# Fitting a nanobody to a β-sheet surface

How does a binder grip a surface built mostly from β-strands? Such a site mixes oily side chains, polar groups and exposed backbone, and covering any of them displaces water. Our example is a nanobody designed against a DUF4286 domain-containing protein from Cytophagales. None of these binders has been made or tested, and all structures and binding effects are predictions.

Target: MILYNETVSVDNTVADEWLQWMKEVHIPTVMETGFFLSNQISRLMHEVANDGTTYAVQYTCRSLDDLEEYQREHASEIDSRHDQRYQGKYVVFRSMLEVVAKDVERK

Starting nanobody: QLQLVESGGGLVQAGGSLRLSCTASGSTLNEGWFRQGPGKEREFVAVIDLQTGNIYYVDSVKGRFTISRDNAKNTLYLQMNSLKSEDTAVYYCAALSAFDISRIYWGKGTRVTVSS

The predicted pose of the binder on its target:
């Protein structure tokens, strides 16, 4: 199982609107491709003062092969729509992590 | 904490070349160059994804700038050729730490001035 991570710094002037658009439009679009099992978006707490707010946008994928197919077939178009809307107002870095262990919350 | 130290900025005539360096104090997953020109927003210049080896450039620098890395020195480079006055900016190194993927680390920047 692969964790596909996007670390996004978003300009404070658009961060609230960006977060709403991410939750309502972008993340659902990524999930509708069928390549991801789950997602999570988290805000970096206690960030040193700057002009941006940092988020981690994370998706779980079954395999590296599936993630590579998503990247080949969908990522360019989906990422282009985000860039068209927020060009100059964000920075993103991407990484892939293998999930080697995971505990579930107990009752 | 990951620290990033840039160097290699300076004054250069149009058509000239500079090489910027950025040395990281720890392991990174992605590294890149960004710049902020006078009165402009900060813009993406070039990124290398260290997991895949993929390299990306903003269109305005394609064919003129080359990002590269010396893994033994943990140092990122930006070779800037055929410099134009619009390349005048403070250039920042940025990276995603291998130990804290929720945070982007920034250097303090190095100034590049291109004179005509």
């Amino acid at each position: 199982m692969i964790l596909y991570n996007e670390t996004v710094s978003v300009d404070n002037t658009v961060a609230d609107e960006w977060l709403q658009w991410m939750k309502e439009v972008h993340i659902p679009t990524v999930m509708e491709t069928g390549f991801f099992l789950s997602n999570q978006i988290s805000r970096l707490m206690h960030e040193v003062a700057n002009d941006g707010t940092t988020y981690a946008v994370q998706y779980t994928c079954r395999s590296l092969d599936d993630l590579e197919e998503y990247q080949r077939e969908h990522a360019s178009e989906i990422d282009s729509r985000h860039d068209q809307r927020y060009q100059g107002k964000y920075v993103v870095f991407r990484s892939m992590l293998e999930v080697v262990a995971k505990d579930v919350e107990r009752k | 904490q990951l620290q990033l130290v840039e160097s290699g900025g300076g004054l250069v005539q149009a058509g000239g070349s500079l090489r910027l360096s950025c040395t990281a104090s720890g392991s990174t997953l992605n590294e890149g160059w960004f710049r902020q020109g006078p009165g402009k927003e900060r813009e993406f210049v070039a990124v290398i994804d260290l997991q895949t080896g993929n390299i990306y450039y903003v269109d305005s620098v394609k064919g003129r700038f080359t990002i590269s890395r010396d893994n033994a020195k943990n140092t990122l480079y930006l070779q800037m050729n055929s410099l134009k006055s619009e390349d005048t900016a403070v250039y920042y190194c940025a990276a995603l730490s291998a130990f804290d993927i929720s945070r982007i680390y920034w250097g303090k920047g190095t100034r590049v001035t291109v004179s005509s």

Numbering runs sequentially along each chain, with no antibody scheme. Each variant mutates the working design, meaning the best nanobody so far.

## CDR1 and CDR3 against the strands

Binder Ile104, in the CDR3 loop, rests on target Thr7, Val91 and Phe93. Would I104V be a gain or a loss for binding?

Result: A predicted loss, so Ile104 stays. The variant has no reliable pose, but valine is one carbon shorter and may leave a gap among these residues.

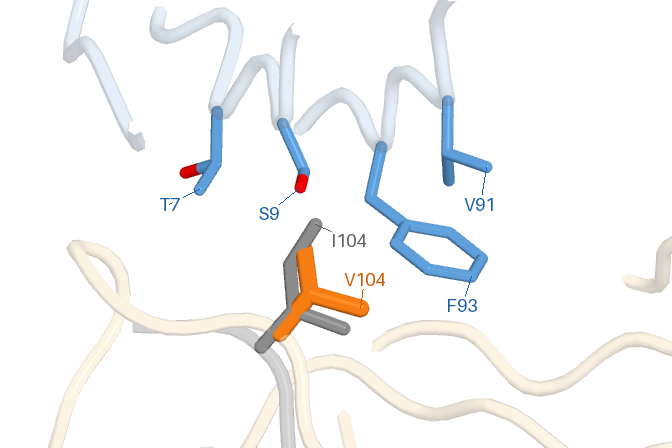
I104V beside target Thr7, Val91 and Phe93, with the old side chain gray, the new one orange and target residues blue. Only one of the repeated predictions is pictured each time, with dashes for its possible hydrogen bonds; only those that persist from model to model count as bonds in the text.

Binder Leu29, in CDR1, only grazes target Ser95. Does the L29R variant bind more tightly than the working design?

Result: No, it is predicted to bind less tightly. Its placement is uncertain, though a long, charged side chain may be hard to accommodate here.

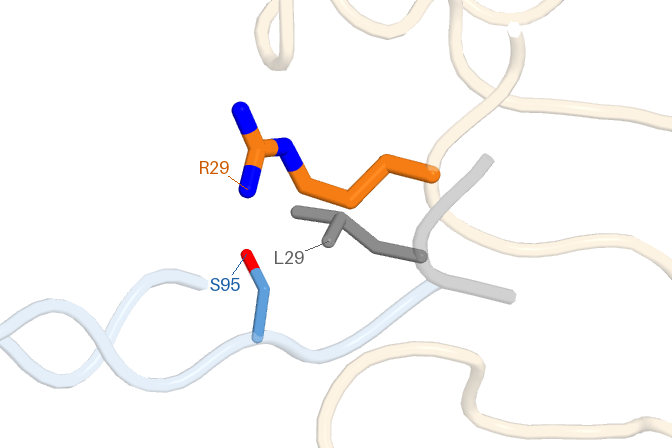
L29R near target Ser95.

The L29F mutation puts an aromatic ring at the same spot beside target Ser95. Does it compromise binding?

Result: No, predicted binding is intact. The ring lies against target Ser95, suggesting that arginine's difficulty is more than bulk. A tie leaves the working design unchanged, so Leu29 stays.

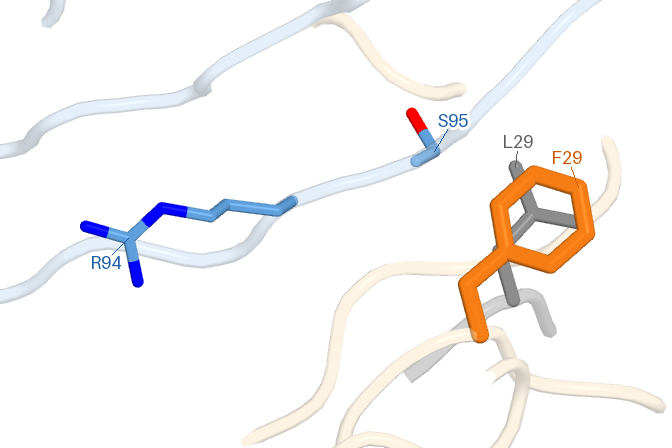
L29F near target Arg94 and Ser95.

Binder Ala94, at the base of CDR3, sets its methyl group against target Phe93. Is the nanobody a worse binder after A94R?

Result: Yes, it is expected to bind worse. No dependable pose emerges, and the likely trouble is a large charged group in a small nonpolar space.

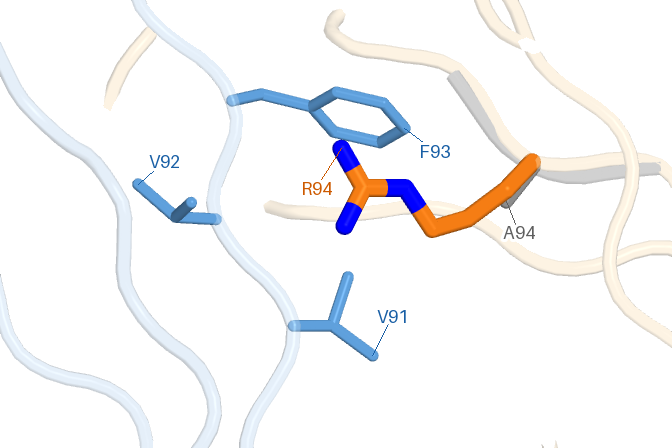
A94R, laid onto the working design's pose, with target Val91, Val92 and Phe93.

Binder Leu96, in CDR3, contacts target Thr7 and Phe93. Would L96W be a gain or a loss?

Result: A computed loss, with no trustworthy picture of the contacts. Tryptophan is also hydrophobic, but its rigid double ring is probably too large for leucine's space.

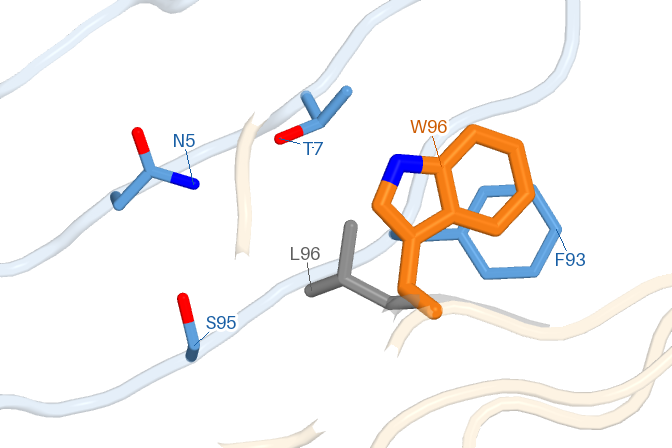
L96W among target Asn5, Thr7, Phe93 and Ser95.

The I104P mutation replaces the binder isoleucine spanning target Thr7, Val91 and Phe93. Does this variant bind more tightly?

Result: No, its modelled binding is weaker and its pose unresolved. Like valine, proline lacks isoleucine's reach, and it may also distort the loop's backbone.

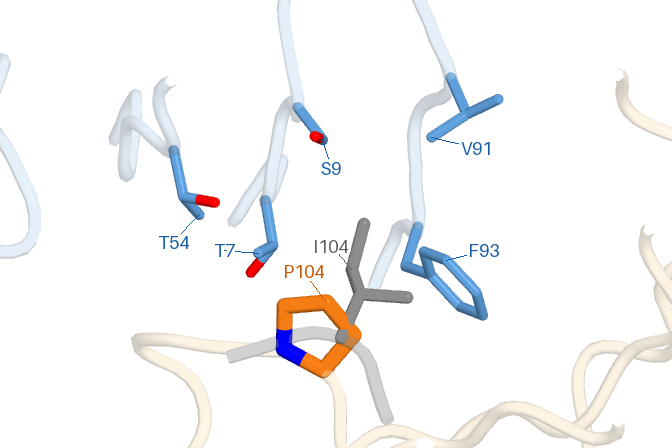
I104P with target Thr7, Thr54, Val91 and Phe93.

Binder Arg103, in CDR3, leans on Leu44 in a target loop. Does R103F compromise binding?

Result: Yes, predicted binding is compromised. Phenylalanine seems a natural partner for leucine, and without a reliable pose the contacts offer no explanation. Arginine's flexibility or charge may matter.

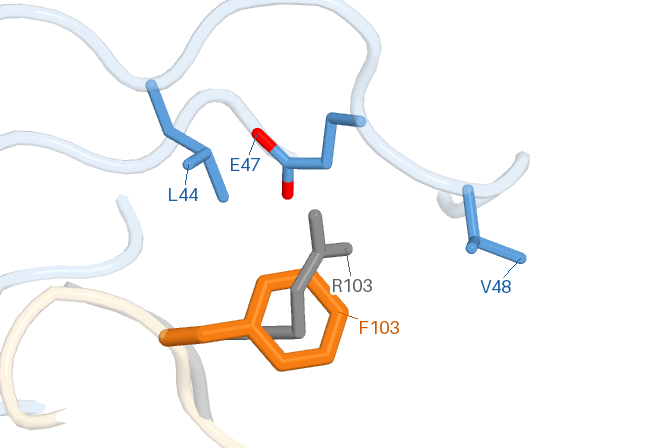
R103F near target Leu44, Glu47 and Val48.

Binder Gly32, at the end of CDR1, has no side chain and scarcely reaches target Phe93. Is the nanobody a worse binder after G32E?

Result: No, it is predicted to bind about the same. Glu32 now meets target Phe93, while binder Val47 loses contact with that ring, so the changes may cancel. Gly32 stays.

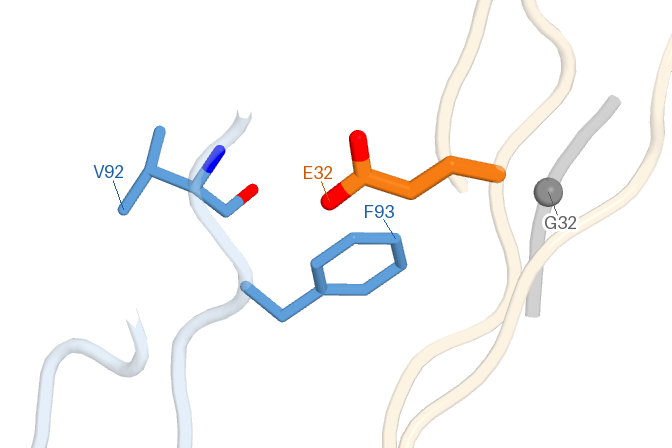
G32E beside target Val92 and Phe93.

## CDR1 and CDR2 around target Arg94 and Met96

Binder Thr52, in CDR2, lightly brushes target Met96. Would T52Y be a gain or a loss?

Result: Neither one, by prediction. Tyr52 lies against target Leu64 and Met96, while binder Arg103 gains contact with target Val48 and a hydrogen bond to the target's His46 backbone. Binder Gln51 leaves target Ser95. Added contacts need not bring a net benefit, and Thr52 stays.

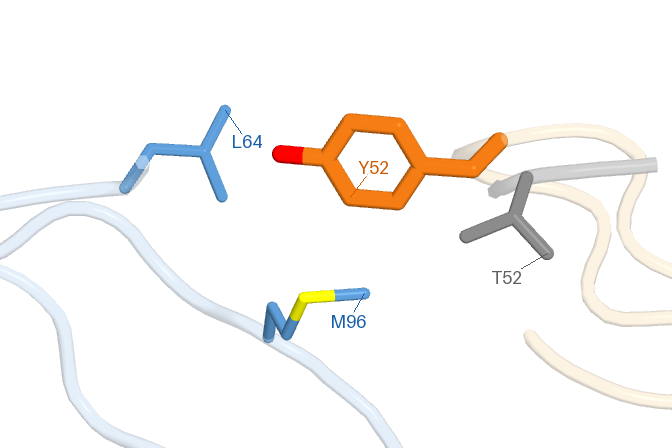
T52Y with target Leu64 and Met96.

Binder Asn30, in CDR1, touches target Phe93 and hydrogen-bonds to the backbone of target Arg94. Does the N30L variant bind more tightly?

Result: No, it is computed to bind about as tightly. Leu30 gives up both interactions and only skims target Arg94 and Ser95. Binder Gln51 loses its contact with target Ser95 and its bond to Met96, while binder Arg103 bonds to the target's His46 backbone, perhaps compensating.

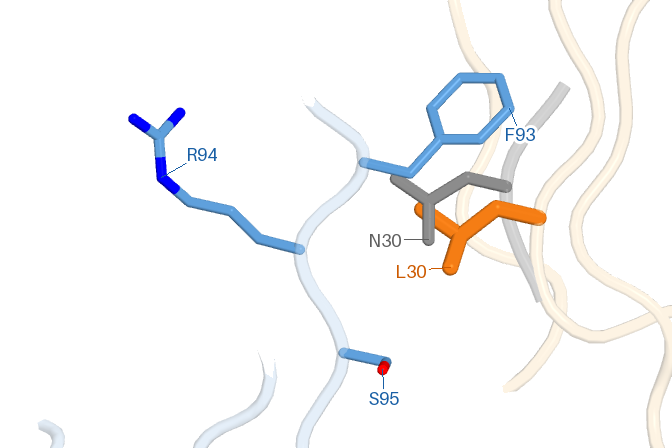
N30L beside target Phe93, Arg94 and Ser95.

Binder Glu31, also in CDR1, makes no lasting contact with the target. Does E31W compromise binding?

Result: No, modelled binding is intact. Trp31 finds no steady partner either, which probably explains the tolerance. Binder Glu41 stops nestling against target Lys89, at no apparent cost.

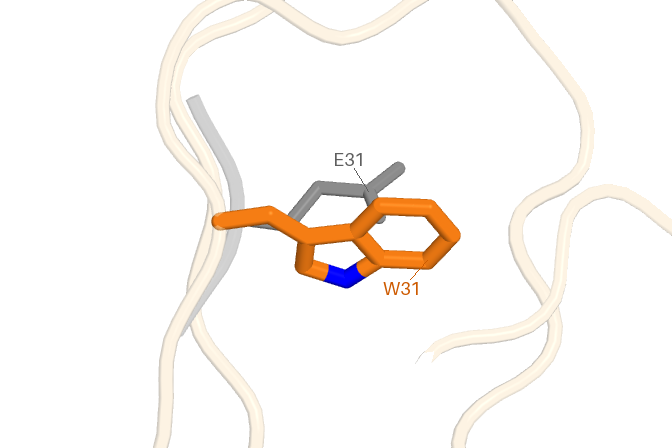
E31W, with no target residue close enough to draw.

Binder Gln51, in CDR2, rests on target Ser95 and hydrogen-bonds to the backbone of target Met96. Is the nanobody a worse binder after Q51W?

Result: No, it is expected to bind about the same. Trp51 trades those interactions for hydrophobic contact with target Leu64 and Met96, and binder Arg103 bonds to the target's His46 backbone. The exchange looks even, and the working design remains the starting sequence.

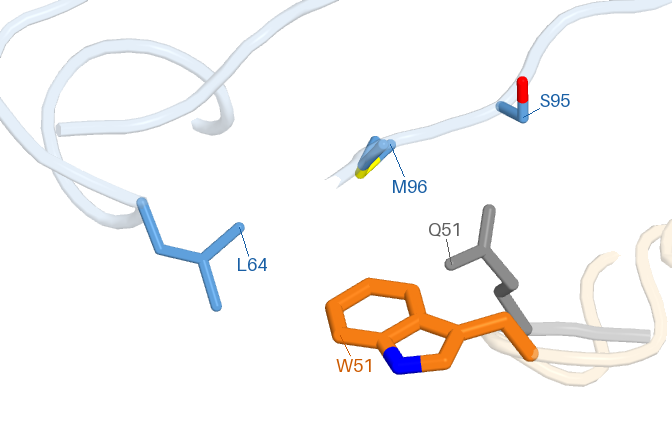
Q51W with target Leu64, Ser95 and Met96.

Binder Asp49, in CDR2, makes only glancing contact with target Arg94. Would D49Y be a gain or a loss?

Result: A predicted gain, and D49Y joins the working design. Tyr49 settles against target Arg94, although binder Gln51 loses contact with target Ser95. Aspartate forms no salt bridge here despite its opposite charge, and a broad ring probably offers arginine a better surface.

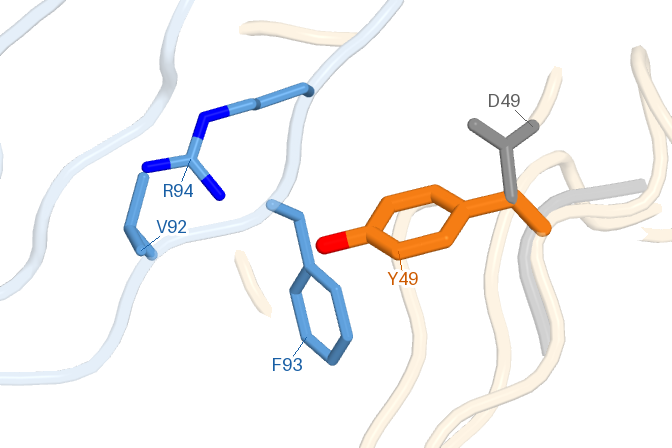
D49Y near target Val92, Phe93 and Arg94.

With Tyr49 in place, binder Asn30 still touches target Phe93 and bonds to the target's Arg94 backbone. Does the N30A variant bind more tightly?

Result: Yes, it is predicted to bind far more tightly, and N30A is carried forward. Ala30 loses the hydrogen bond but keeps contact with target Phe93. That bond may not repay the cost of stripping water from asparagine. Leucine, tried before Tyr49 was present, loses the ring contact, so small size may also matter.

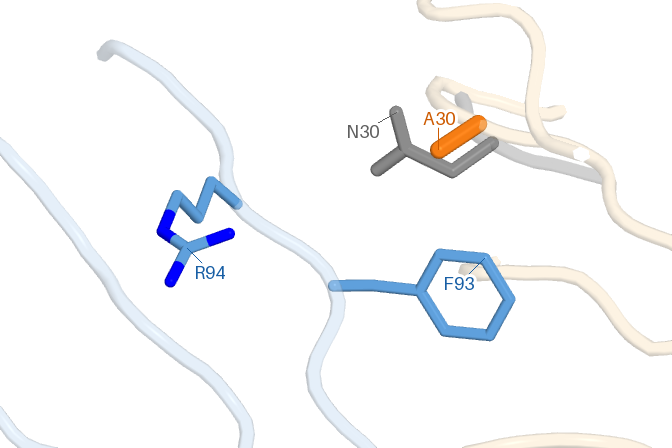
N30A beside target Phe93 and Arg94.

## The CDR3 tip and the neighbors of target Phe93

Binder Phe99, in CDR3, has no steady partner on the target. Does F99S compromise binding?

Result: It doesn't; it strengthens predicted binding, and F99S enters the working design. Ser99 also lacks a steady partner. Binder Gln51 regains target Ser95, and binder Ile101 leaves target Asn5. These shifts do not clearly explain the gain, though a small polar residue may let the loop settle differently.

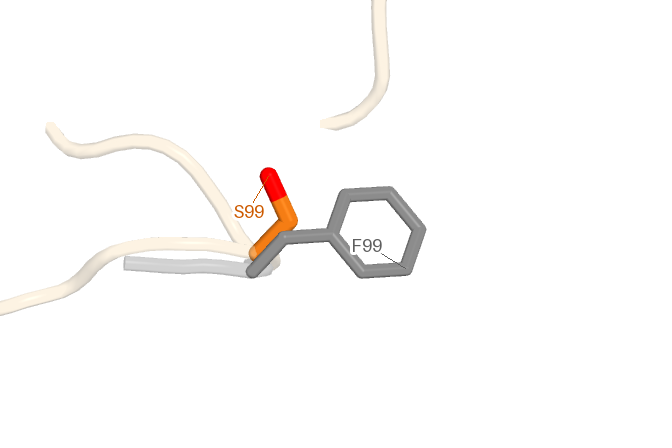
F99S, with no target residue near enough to show.

Binder Tyr49 now lies against both Phe93 and Arg94 of the target. Is the nanobody a worse binder after Y49D restores the original residue?

Result: Yes, it is computed to bind far worse. Asp49 holds no steady target contact, and binder Gln51 no longer presses against target Met96. Tyrosine appears important even with Ala30 and Ser99 present, and it stays.

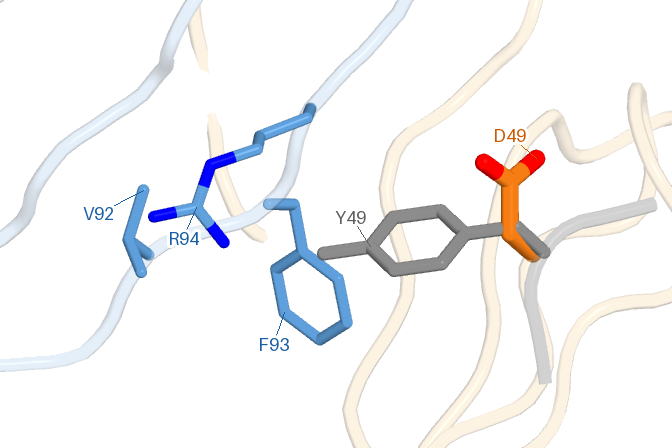
Y49D near target Val92, Phe93 and Arg94.

Binder Ile101, in CDR3, touches target Leu97 and hydrogen-bonds through its own backbone to target Thr7. Would I101P be a gain or a loss?

Result: A predicted loss. Pro101 keeps the hydrogen bond but loses contact with target Leu97. Isoleucine's hydrophobic contact probably contributes, although proline may also strain the loop.

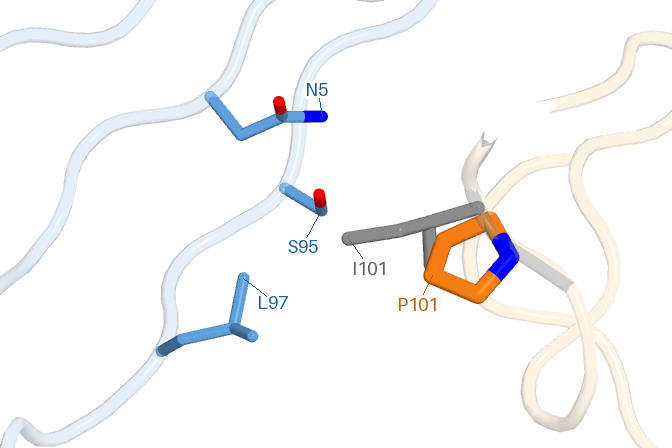
I101P with target Asn5, Ser95 and Leu97.

In the current working design, binder Glu31 just brushes target Phe93. Does the E31W variant bind more tightly in this setting?

Result: No, it is expected to bind about as tightly. Trp31 likewise only brushes the ring, suggesting that this side chain points largely away from the interface. Glu31 stays.

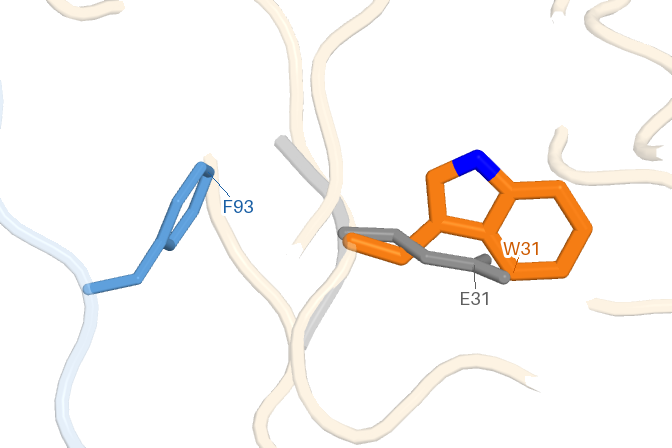
E31W near target Phe93.

The Y49I mutation swaps the binder ring resting on target Phe93 and Arg94 for a branched hydrophobic side chain. Does it compromise binding?

Result: Yes, predicted binding is severely compromised. Ile49 loses target Phe93 and hardly reaches Arg94, although binder Ile101 regains target Asn5. Since aspartate also fares poorly, this position probably needs tyrosine's reach and flat face, beyond simple hydrophobicity.

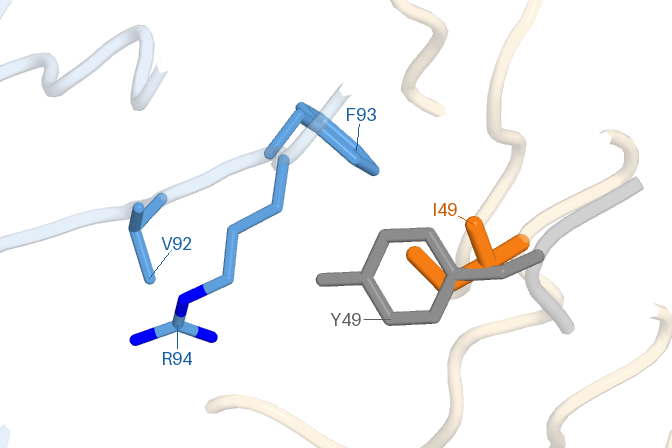
Y49I near target Val92, Phe93 and Arg94.

## The whole interface

The best design carries D49Y, N30A and F99S. It is predicted to bind far better than the starting nanobody, and its interface is modelled with confidence.

Final nanobody: QLQLVESGGGLVQAGGSLRLSCTASGSTLAEGWFRQGPGKEREFVAVIYLQTGNIYYVDSVKGRFTISRDNAKNTLYLQMNSLKSEDTAVYYCAALSASDISRIYWGKGTRVTVSS

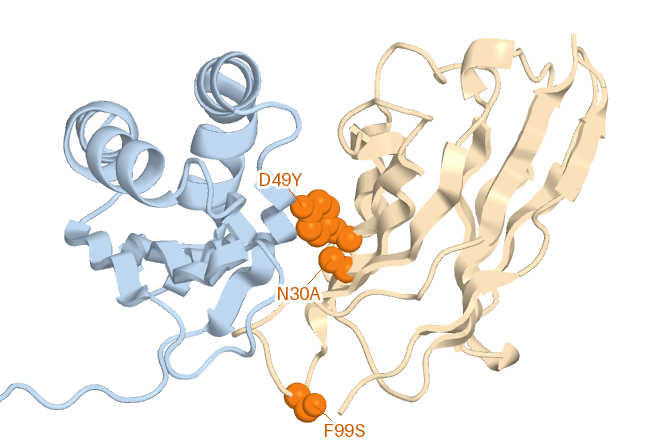
The final complex, with the target pale blue, the binder pale orange and side chains that differ from the start as orange spheres.

The predictions favor a closely fitted, largely nonpolar cradle around target Phe93, formed by binder Ala30, Phe34, Val47, Tyr49, Ala94, Leu96 and Ile104. Binder Phe34, Ile104 and Trp106 also cover target Val91. Size appears decisive: small side chains suit binder positions 30 and 94, leucine suits 96, isoleucine suits 104, and position 49 favors an aromatic ring that reaches target Phe93 and Arg94.

Around this center, the predictions favor binder Ile101 against target Leu97, binder Arg103 against target Leu44, and serine over phenylalanine at binder position 99. Binder Glu41 forms a salt bridge with target Lys89, though no mutation probes it directly. Binder Gln51 bonds to the target's Met96 backbone, but tryptophan serves about as well there.

For predicted binding, avoid arginine at binder positions 29 and 94, tryptophan at 96, phenylalanine at 103, proline at 101 or 104, and the shorter side chains tried at 49 and 104. Expect little from extra bulk at 31, 32, 51 or 52, because in these models the target rewards a close fit more than added surface.